# Mutations in a minibinder against zebrafish leucine-rich repeat-containing protein 57

The target was leucine-rich repeat-containing protein 57 from Danio rerio.

Target sequence: MGNSALKAHLETSQKTGVFQLTGKGLTEFPEDLQKLTANLRTVDLSNNKIEELPAFIGSFQHLKSFTISCNKLTSLPNDIGKLKKLETLILNGNQLKQLPSSIGQLKSLRTLSLSGNQFKEFPSGLGTLRQLDVLDLSKNQIRVVPAEVAELQAIEINLNQNQISSVTQEVSRTPRLKVLRLEENCLELSSIPLSILTDSQVSLLSVEGNLFEVKKMRDLEGYDKYMERFTATKKKFA

Starting binder sequence: GEAERQEIIRQLRELKRRVEELLAVSKNPAAVRELLQQVEFLIAILVLSDDSSDAYFDDARRQVREFEREFRRLQAQ

The two are predicted to dock like this:
Amino acid sequence: MGNSALKAHLETSQKTGVFQLTGKGLTEFPEDLQKLTANLRTVDLSNNKIEELPAFIGSFQHLKSFTISCNKLTSLPNDIGKLKKLETLILNGNQLKQLPSSIGQLKSLRTLSLSGNQFKEFPSGLGTLRQLDVLDLSKNQIRVVPAEVAELQAIEINLNQNQISSVTQEVSRTPRLKVLRLEENCLELSSIPLSILTDSQVSLLSVEGNLFEVKKMRDLEGYDKYMERFTATKKKFA
Amino acid sequence: GEAERQEIIRQLRELKRRVEELLAVSKNPAAVRELLQQVEFLIAILVLSDDSSDAYFDDARRQVREFEREFRRLQAQ
């Protein structure tokens, strides 16, 4: 992007609070955005080639939405945790393997999307995200849903297209969980924790594309209780 | 019959994929997630149910048409 085109873009963004520069082959986070830290509420840098975020990312005091999908990020700086008003963080299609410890400081975060990254383990430290509604970890390489999932406040967790073969019984204690997507994993029927059927709030448990026929779920203890929640929720959309 | 059930499921799975693609770029992700969940519920019902009545399939097709209309509305935003 030429200097005059970027300058016009920055001037518009200063007035609107929105900066969008997608599909331009950027290899670095635009340093000129440092001039707009007091203005920007929304930043979208998707479909570029950015490899890292600068420390000044934490200076965007009013940022509510940050999308940087389909870039080349391998890590996030700890400064990401300074974004106290951030509600939406979309990092799909990067090369992330872990999150910084500061991720738990995003006190306003409602949506965290990490689809299509390189996580091999369920990321830790998300239990402190008290406002979190939606967690998308689809298309990673996660093998286990660990006991710490019970600490999450998420209403929806998407783990489709991972390598999950084990799910903790503790998932039933996740306080607000209504939707758990586990499609296209490595689950056997015996991997389904019965407590999620008998003793949880989950009303949509998506398990197609695993190592068992979905109709076999009808044979599990608690299936009828789960179907009561499923049916009641389906009626809400009718 | 079974061929009818499988055709409806195929249509819903295709719509599901398109909704998932829209979710990645939508400026109204909450509404797109709601549509996704509705599509997923109908797929699950069709996969799990033994009901093969014409009325059952007619109702399923009505829902598919509603979901397709909602998808086009959200796509146009």

All structures and binding outcomes here are predictions drawn from a modelled interface, not measurements.

## E34I

The predicted verdict on E34I was destabilizing for binding. Glu34, on the binder's second helix, had rested against target Phe237. In the mutant the binder docked differently, with Ile34 against target Thr67. The new hydrophobic side chain may have encouraged this poorer placement, and the starting design was retained.

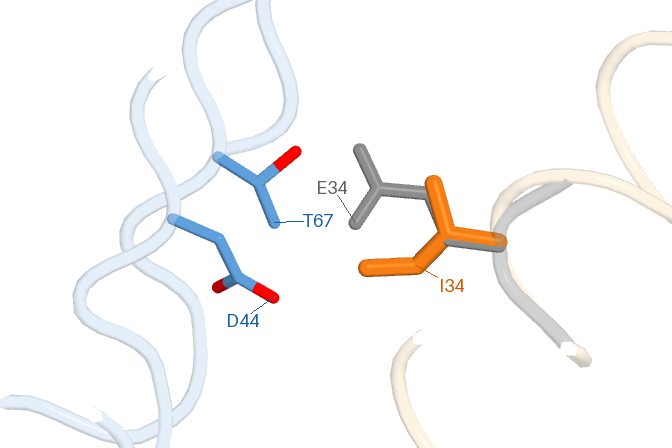
E34I near target Asp44 and Thr67, with the old binder laid onto the new pose, the old side chain gray, the new one orange and target residues blue. Here and below, any dashes link polar atoms that lie close in one sampled model; the discussion ignores those that don't recur across predictions.

## R13D

Computed against the starting design, R13D was strongly negative for binding. Arg13, on the binder's first helix, had formed a salt bridge with Glu208 in a target loop. Asp13 found no lasting partner, and binder Gln37 also came away from target Phe237. Placing a carboxylate near that glutamate probably turned attraction into repulsion, and the mutation was dropped.

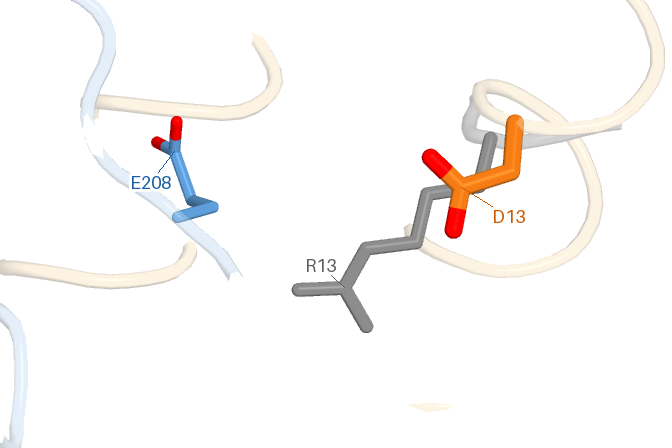
R13D beside target Glu208.

## V47Q

Carrying V47Q, the modelled complex appeared slightly more stable. Val47, on the binder's second helix, had touched target Val214, whereas the longer, polar glutamine hydrogen-bonded to target Glu208, a plausible source of the gain. Elsewhere, binder Phe41 picked up target Ser203 and binder Ile45 lost target Lys234. This mutant became the best design so far.

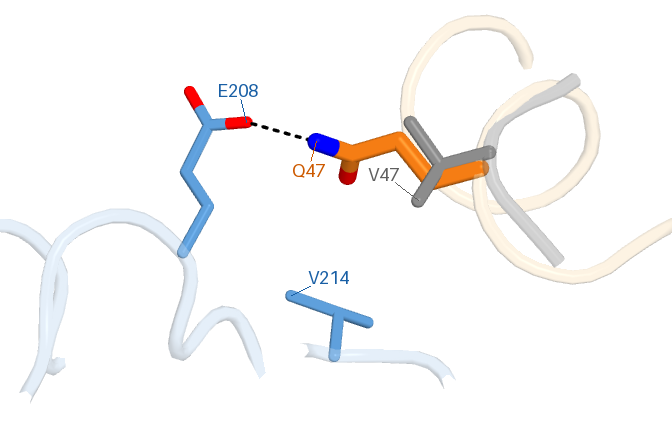
V47Q with target Glu208 and Val214.

## A24Q

With A24Q added, the complex was expected to be about as stable as before. Ala24, on the binder's first helix, had made no consistent contact, while Gln24 hydrogen-bonded to target Asn92. Such a bond may barely repay the cost of displacing water and ordering a flexible side chain. Alanine stayed.

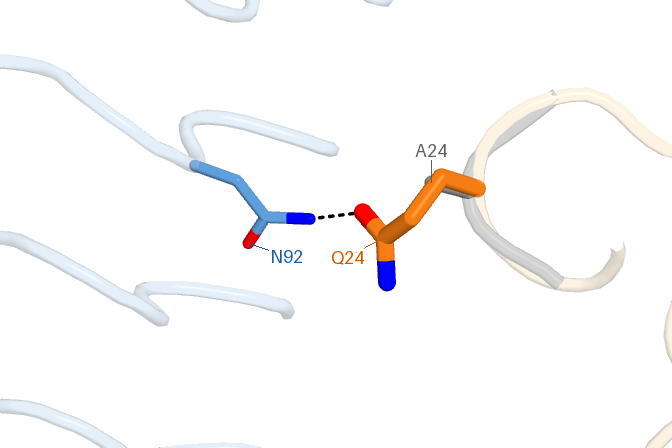
A24Q beside target Asn92.

## R33V

R33V was predicted to be severely destabilizing for binding. Arg33, on the binder's second helix, had lain against Val134 in a target strand. The mutant could not be placed reliably, so there were no new contacts to interpret. A short, branched valine may lack arginine's reach and suit the helix less well. Arginine was kept.

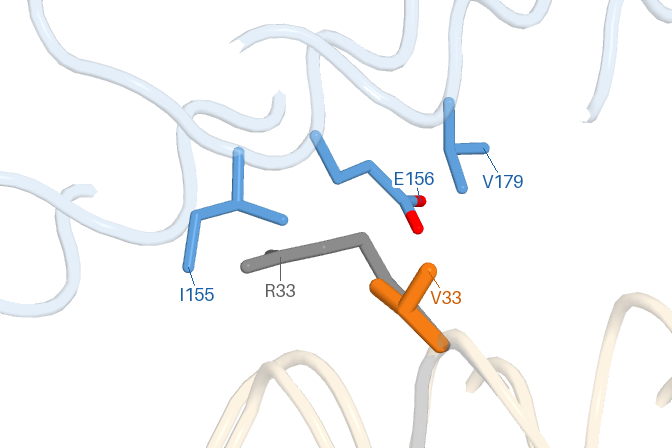
R33V near target Ile155, Glu156 and Val179, with the old binder laid onto the new pose.

## Q47W

Against the best design so far, the computed outcome for Q47W was flat. Tryptophan gave up the hydrogen bond to target Glu208 and leaned on target Val214. The salt bridge to Glu208 passed from binder Arg13 to binder Lys16, and binder Gln63 lost its hydrogen bond to target Lys234. Gains and losses apparently balanced, and glutamine remained.

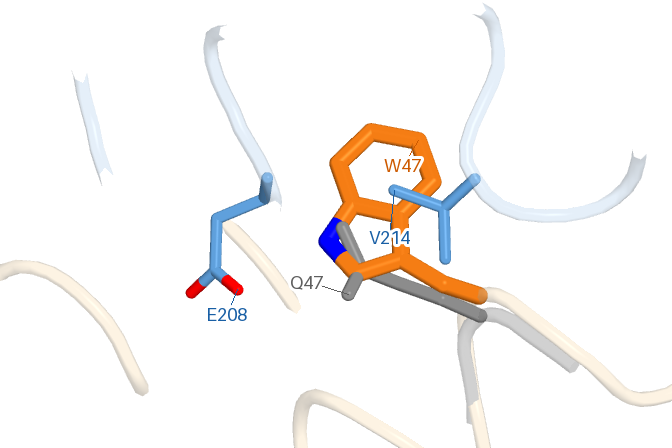
Q47W with target Glu208 and Val214.

## E40Q

The modelled complex looked far less stable with E40Q. Glu40, on the binder's second helix, had contacted the target strand residues Arg181 and Leu204, forming a salt bridge with the arginine. The glutamine mutant yielded no trustworthy docking. Since the two side chains are similar in size, the charge probably mattered, despite the like charge of target Glu183 nearby. Glutamate was retained.

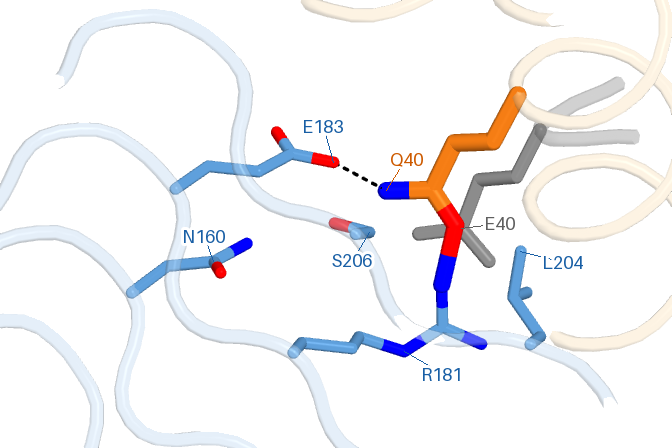
E40Q among target Asn160, Arg181, Glu183, Leu204 and Ser206.

## Q38V

A binder acquiring Q38V was expected to form a much less stable complex. On the second helix, Val38 still touched target Phe237 as Gln38 had, but its neighbours' contacts changed. Binder Glu34, Phe41 and Gln63 lost target Phe237, Ser203 and Lys234, respectively, although binder Ile45 regained Lys234. Branching close to the backbone may have disturbed how the helix sat. The mutation was discarded.

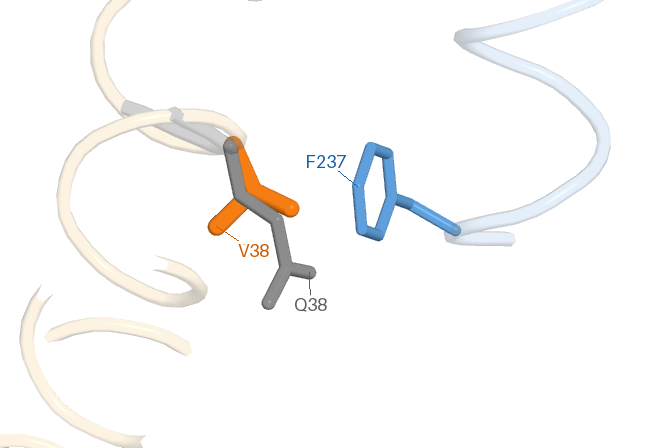
Q38V beside target Phe237.

## K16R

For K16R, the predicted verdict was strongly destabilizing. Lys16, on the binder's first helix, had paired with Glu183 in a target loop, and arginine preserved that salt bridge. Binder Ile45 gained target Lys234 while binder Phe41 lost target Ser203. These small shifts did not explain so large a penalty. Lysine stayed.

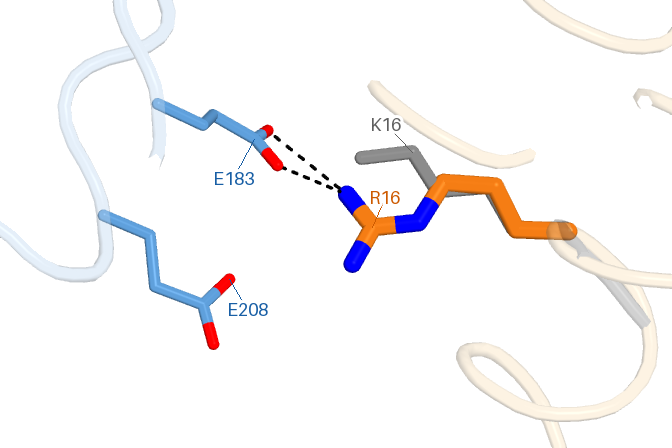
K16R with target Glu183 and Glu208.

## Q38L

Computed against the best design so far, Q38L was negative for binding. Leu38 left target Phe237 and only grazed target Lys234, while binder Leu42, Ile45 and Gln63 met Phe237 instead. Binder Glu34 lost that ring, binder Gln37 its hydrogen bond to target Glu156, and binder Phe41 its contact with target Ser203. As with valine, a hydrophobic replacement seemed to unsettle the surrounding packing, and glutamine was kept.

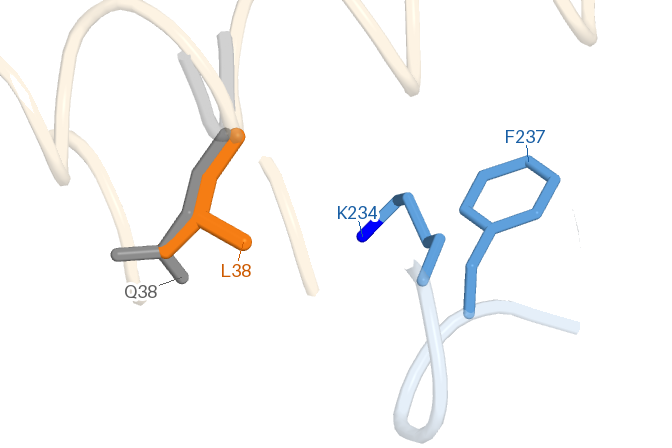
Q38L with target Lys234 and Phe237.

## Q37Y

Carrying Q37Y, the complex appeared far less stable in the model. Like the glutamine before it on the binder's second helix, Tyr37 hydrogen-bonded to target Glu156 and touched target Val179 and Phe237. Among other shifts, however, binder Arg33 left target Val134 for a salt bridge with Glu156, and binder Glu40 lost its packing against target Arg181. The bulky ring probably crowded its neighbours, and it was not carried forward.

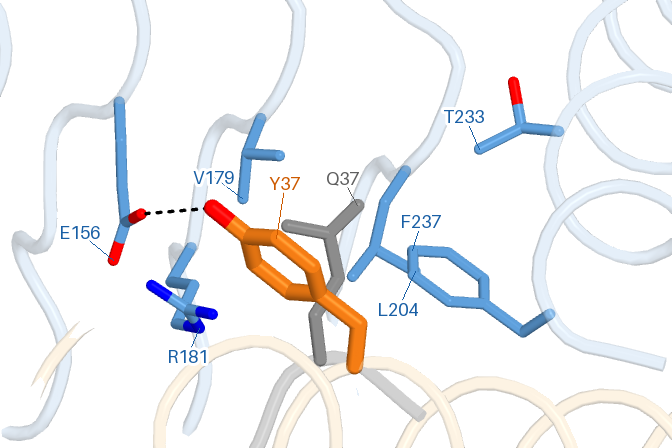
Q37Y among target Glu156, Val179, Arg181 and Phe237.

## F41N

Given F41N, the complex was expected to be much less stable. Phe41, on the binder's second helix, had nestled between target Ser203 and Leu204 and the target's helical Phe230, Thr233, Lys234 and Phe237. With asparagine, no dependable binding arrangement emerged. A small polar amide presumably could not fill this largely nonpolar site. Phenylalanine remained.

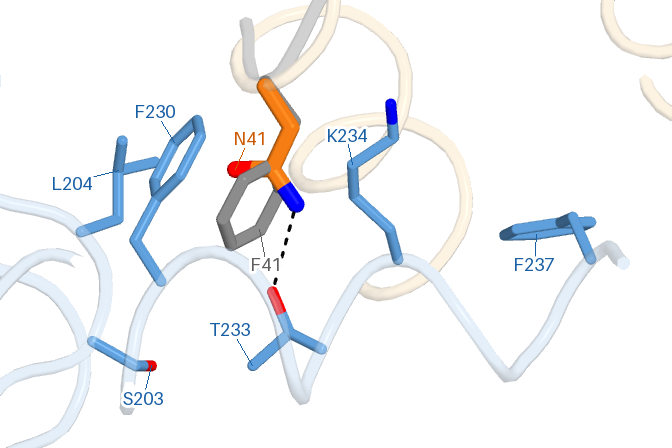
F41N among target Ser203, Leu204, Phe230, Thr233, Lys234 and Phe237.

## Q37L

Q37L was predicted to be stabilizing for binding. Leucine gave up the hydrogen bond to target Glu156 but stayed against target Val179 and Phe237. Taken with the tyrosine result, this suggested that a moderately sized hydrophobic side chain mattered more here than the polar bond. The mutant, carrying Q37L+V47Q, became the best design so far.

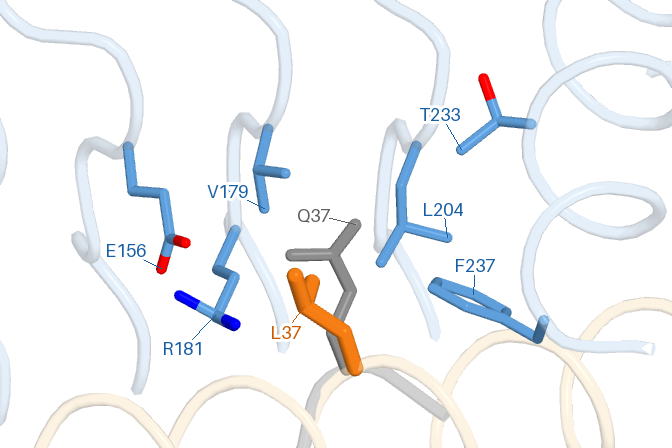
Q37L among target Glu156, Val179, Arg181 and Phe237.

## A44Q

Relative to that design, the computed outcome for A44Q was slightly positive. Ala44, on the binder's second helix, had touched target Phe230. Glutamine kept this contact and added hydrogen bonds to target Tyr226 and the backbone of target Leu205. Binder Gln47 also gained target Val214, and binder Leu48 gained target Tyr223 and Met227. The longer side chain seemed to profit from polar groups that alanine could not engage, and Q37L+A44Q+V47Q became the best design so far.

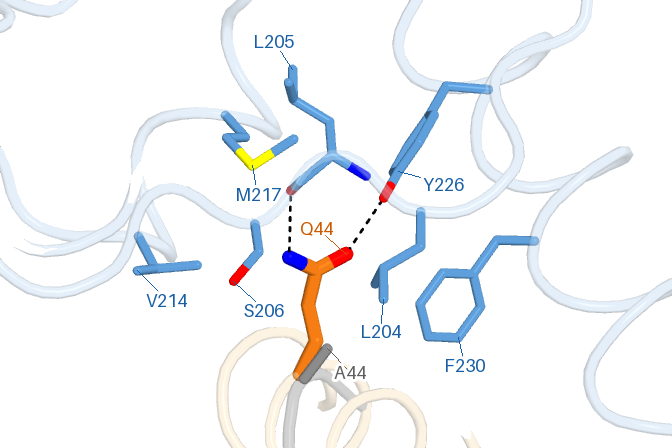
A44Q among target Leu205, Val214, Tyr226 and Phe230.

## R13N

With R13N, the modelled complex appeared about as stable as the best design so far. Asn13 merely brushed target Glu208 where arginine had formed a salt bridge, and binder Leu37 and Leu48 lost target Phe237 and Met227, respectively. The bridge thus looked dispensable in this background, suggesting that the earlier aspartate had suffered mainly from its negative charge. Arginine was retained.

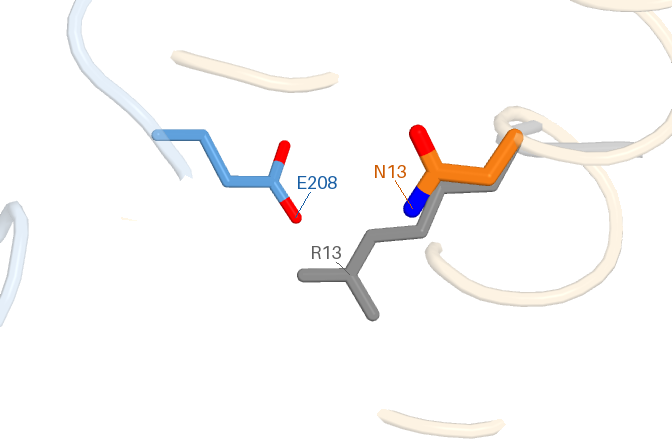
R13N beside target Glu208.

## D50E

On acquiring D50E, the binder was expected to form a complex about as stable as before. Asp50, in a binder loop, had made salt bridges with the target's helical Lys215 and Arg218. The longer glutamate bridged only to Arg218 but also lay against it, which perhaps offset the loss. Aspartate stayed.

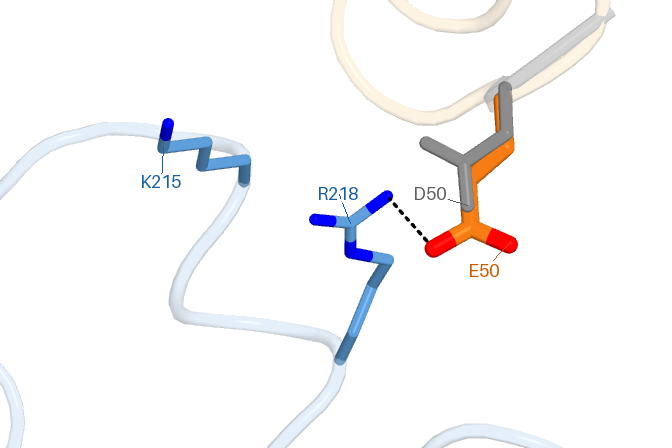
D50E with target Lys215 and Arg218.

## Q37L+A44Q+V47Q

The best design overall carried Q37L+A44Q+V47Q, all on the second helix. It was predicted to bind far better than the starting design, and its interface was modelled with confidence.

Final binder sequence: GEAERQEIIRQLRELKRRVEELLAVSKNPAAVRELLLQVEFLIQILQLSDDSSDAYFDDARRQVREFEREFRRLQAQ

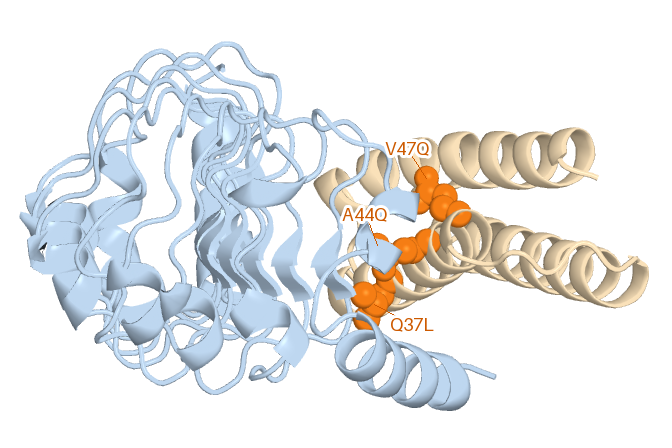
The final complex, with the target pale blue, the binder pale orange and the side chains of Q37L+A44Q+V47Q as orange spheres.

## What this target wants from a binder

The predictions favored an interface carried by the binder's second helix. At its centre, aromatic Phe41 sat among target Leu204, Phe230 and Phe237, with a medium-sized hydrophobic residue at binder position 37 against target Val179. Binder Ile45 and Leu48 extended this packing but were never varied. Glutamines at binder positions 44 and 47 reached polar partners and gave slight gains, although tryptophan served about equally at 47.

Around this centre, the models preferred binder Glu40 against target Arg181, binder Lys16 against target Glu183, binder Arg33 against target Val134 and binder Gln38 against target Phe237. They were more forgiving at binder position 13, which accepted arginine or asparagine, and at 50, where either acidic residue paired with target Arg218.

The binder changes they disfavored were a negative charge at 13, arginine at 16, valine at 33, isoleucine at 34, a bulky tyrosine at 37, valine or leucine at 38, a neutral amide at 40 and a small polar residue at 41. An added hydrogen bond did not by itself ensure better predicted binding, and a side chain that kept its own contacts could still fare poorly.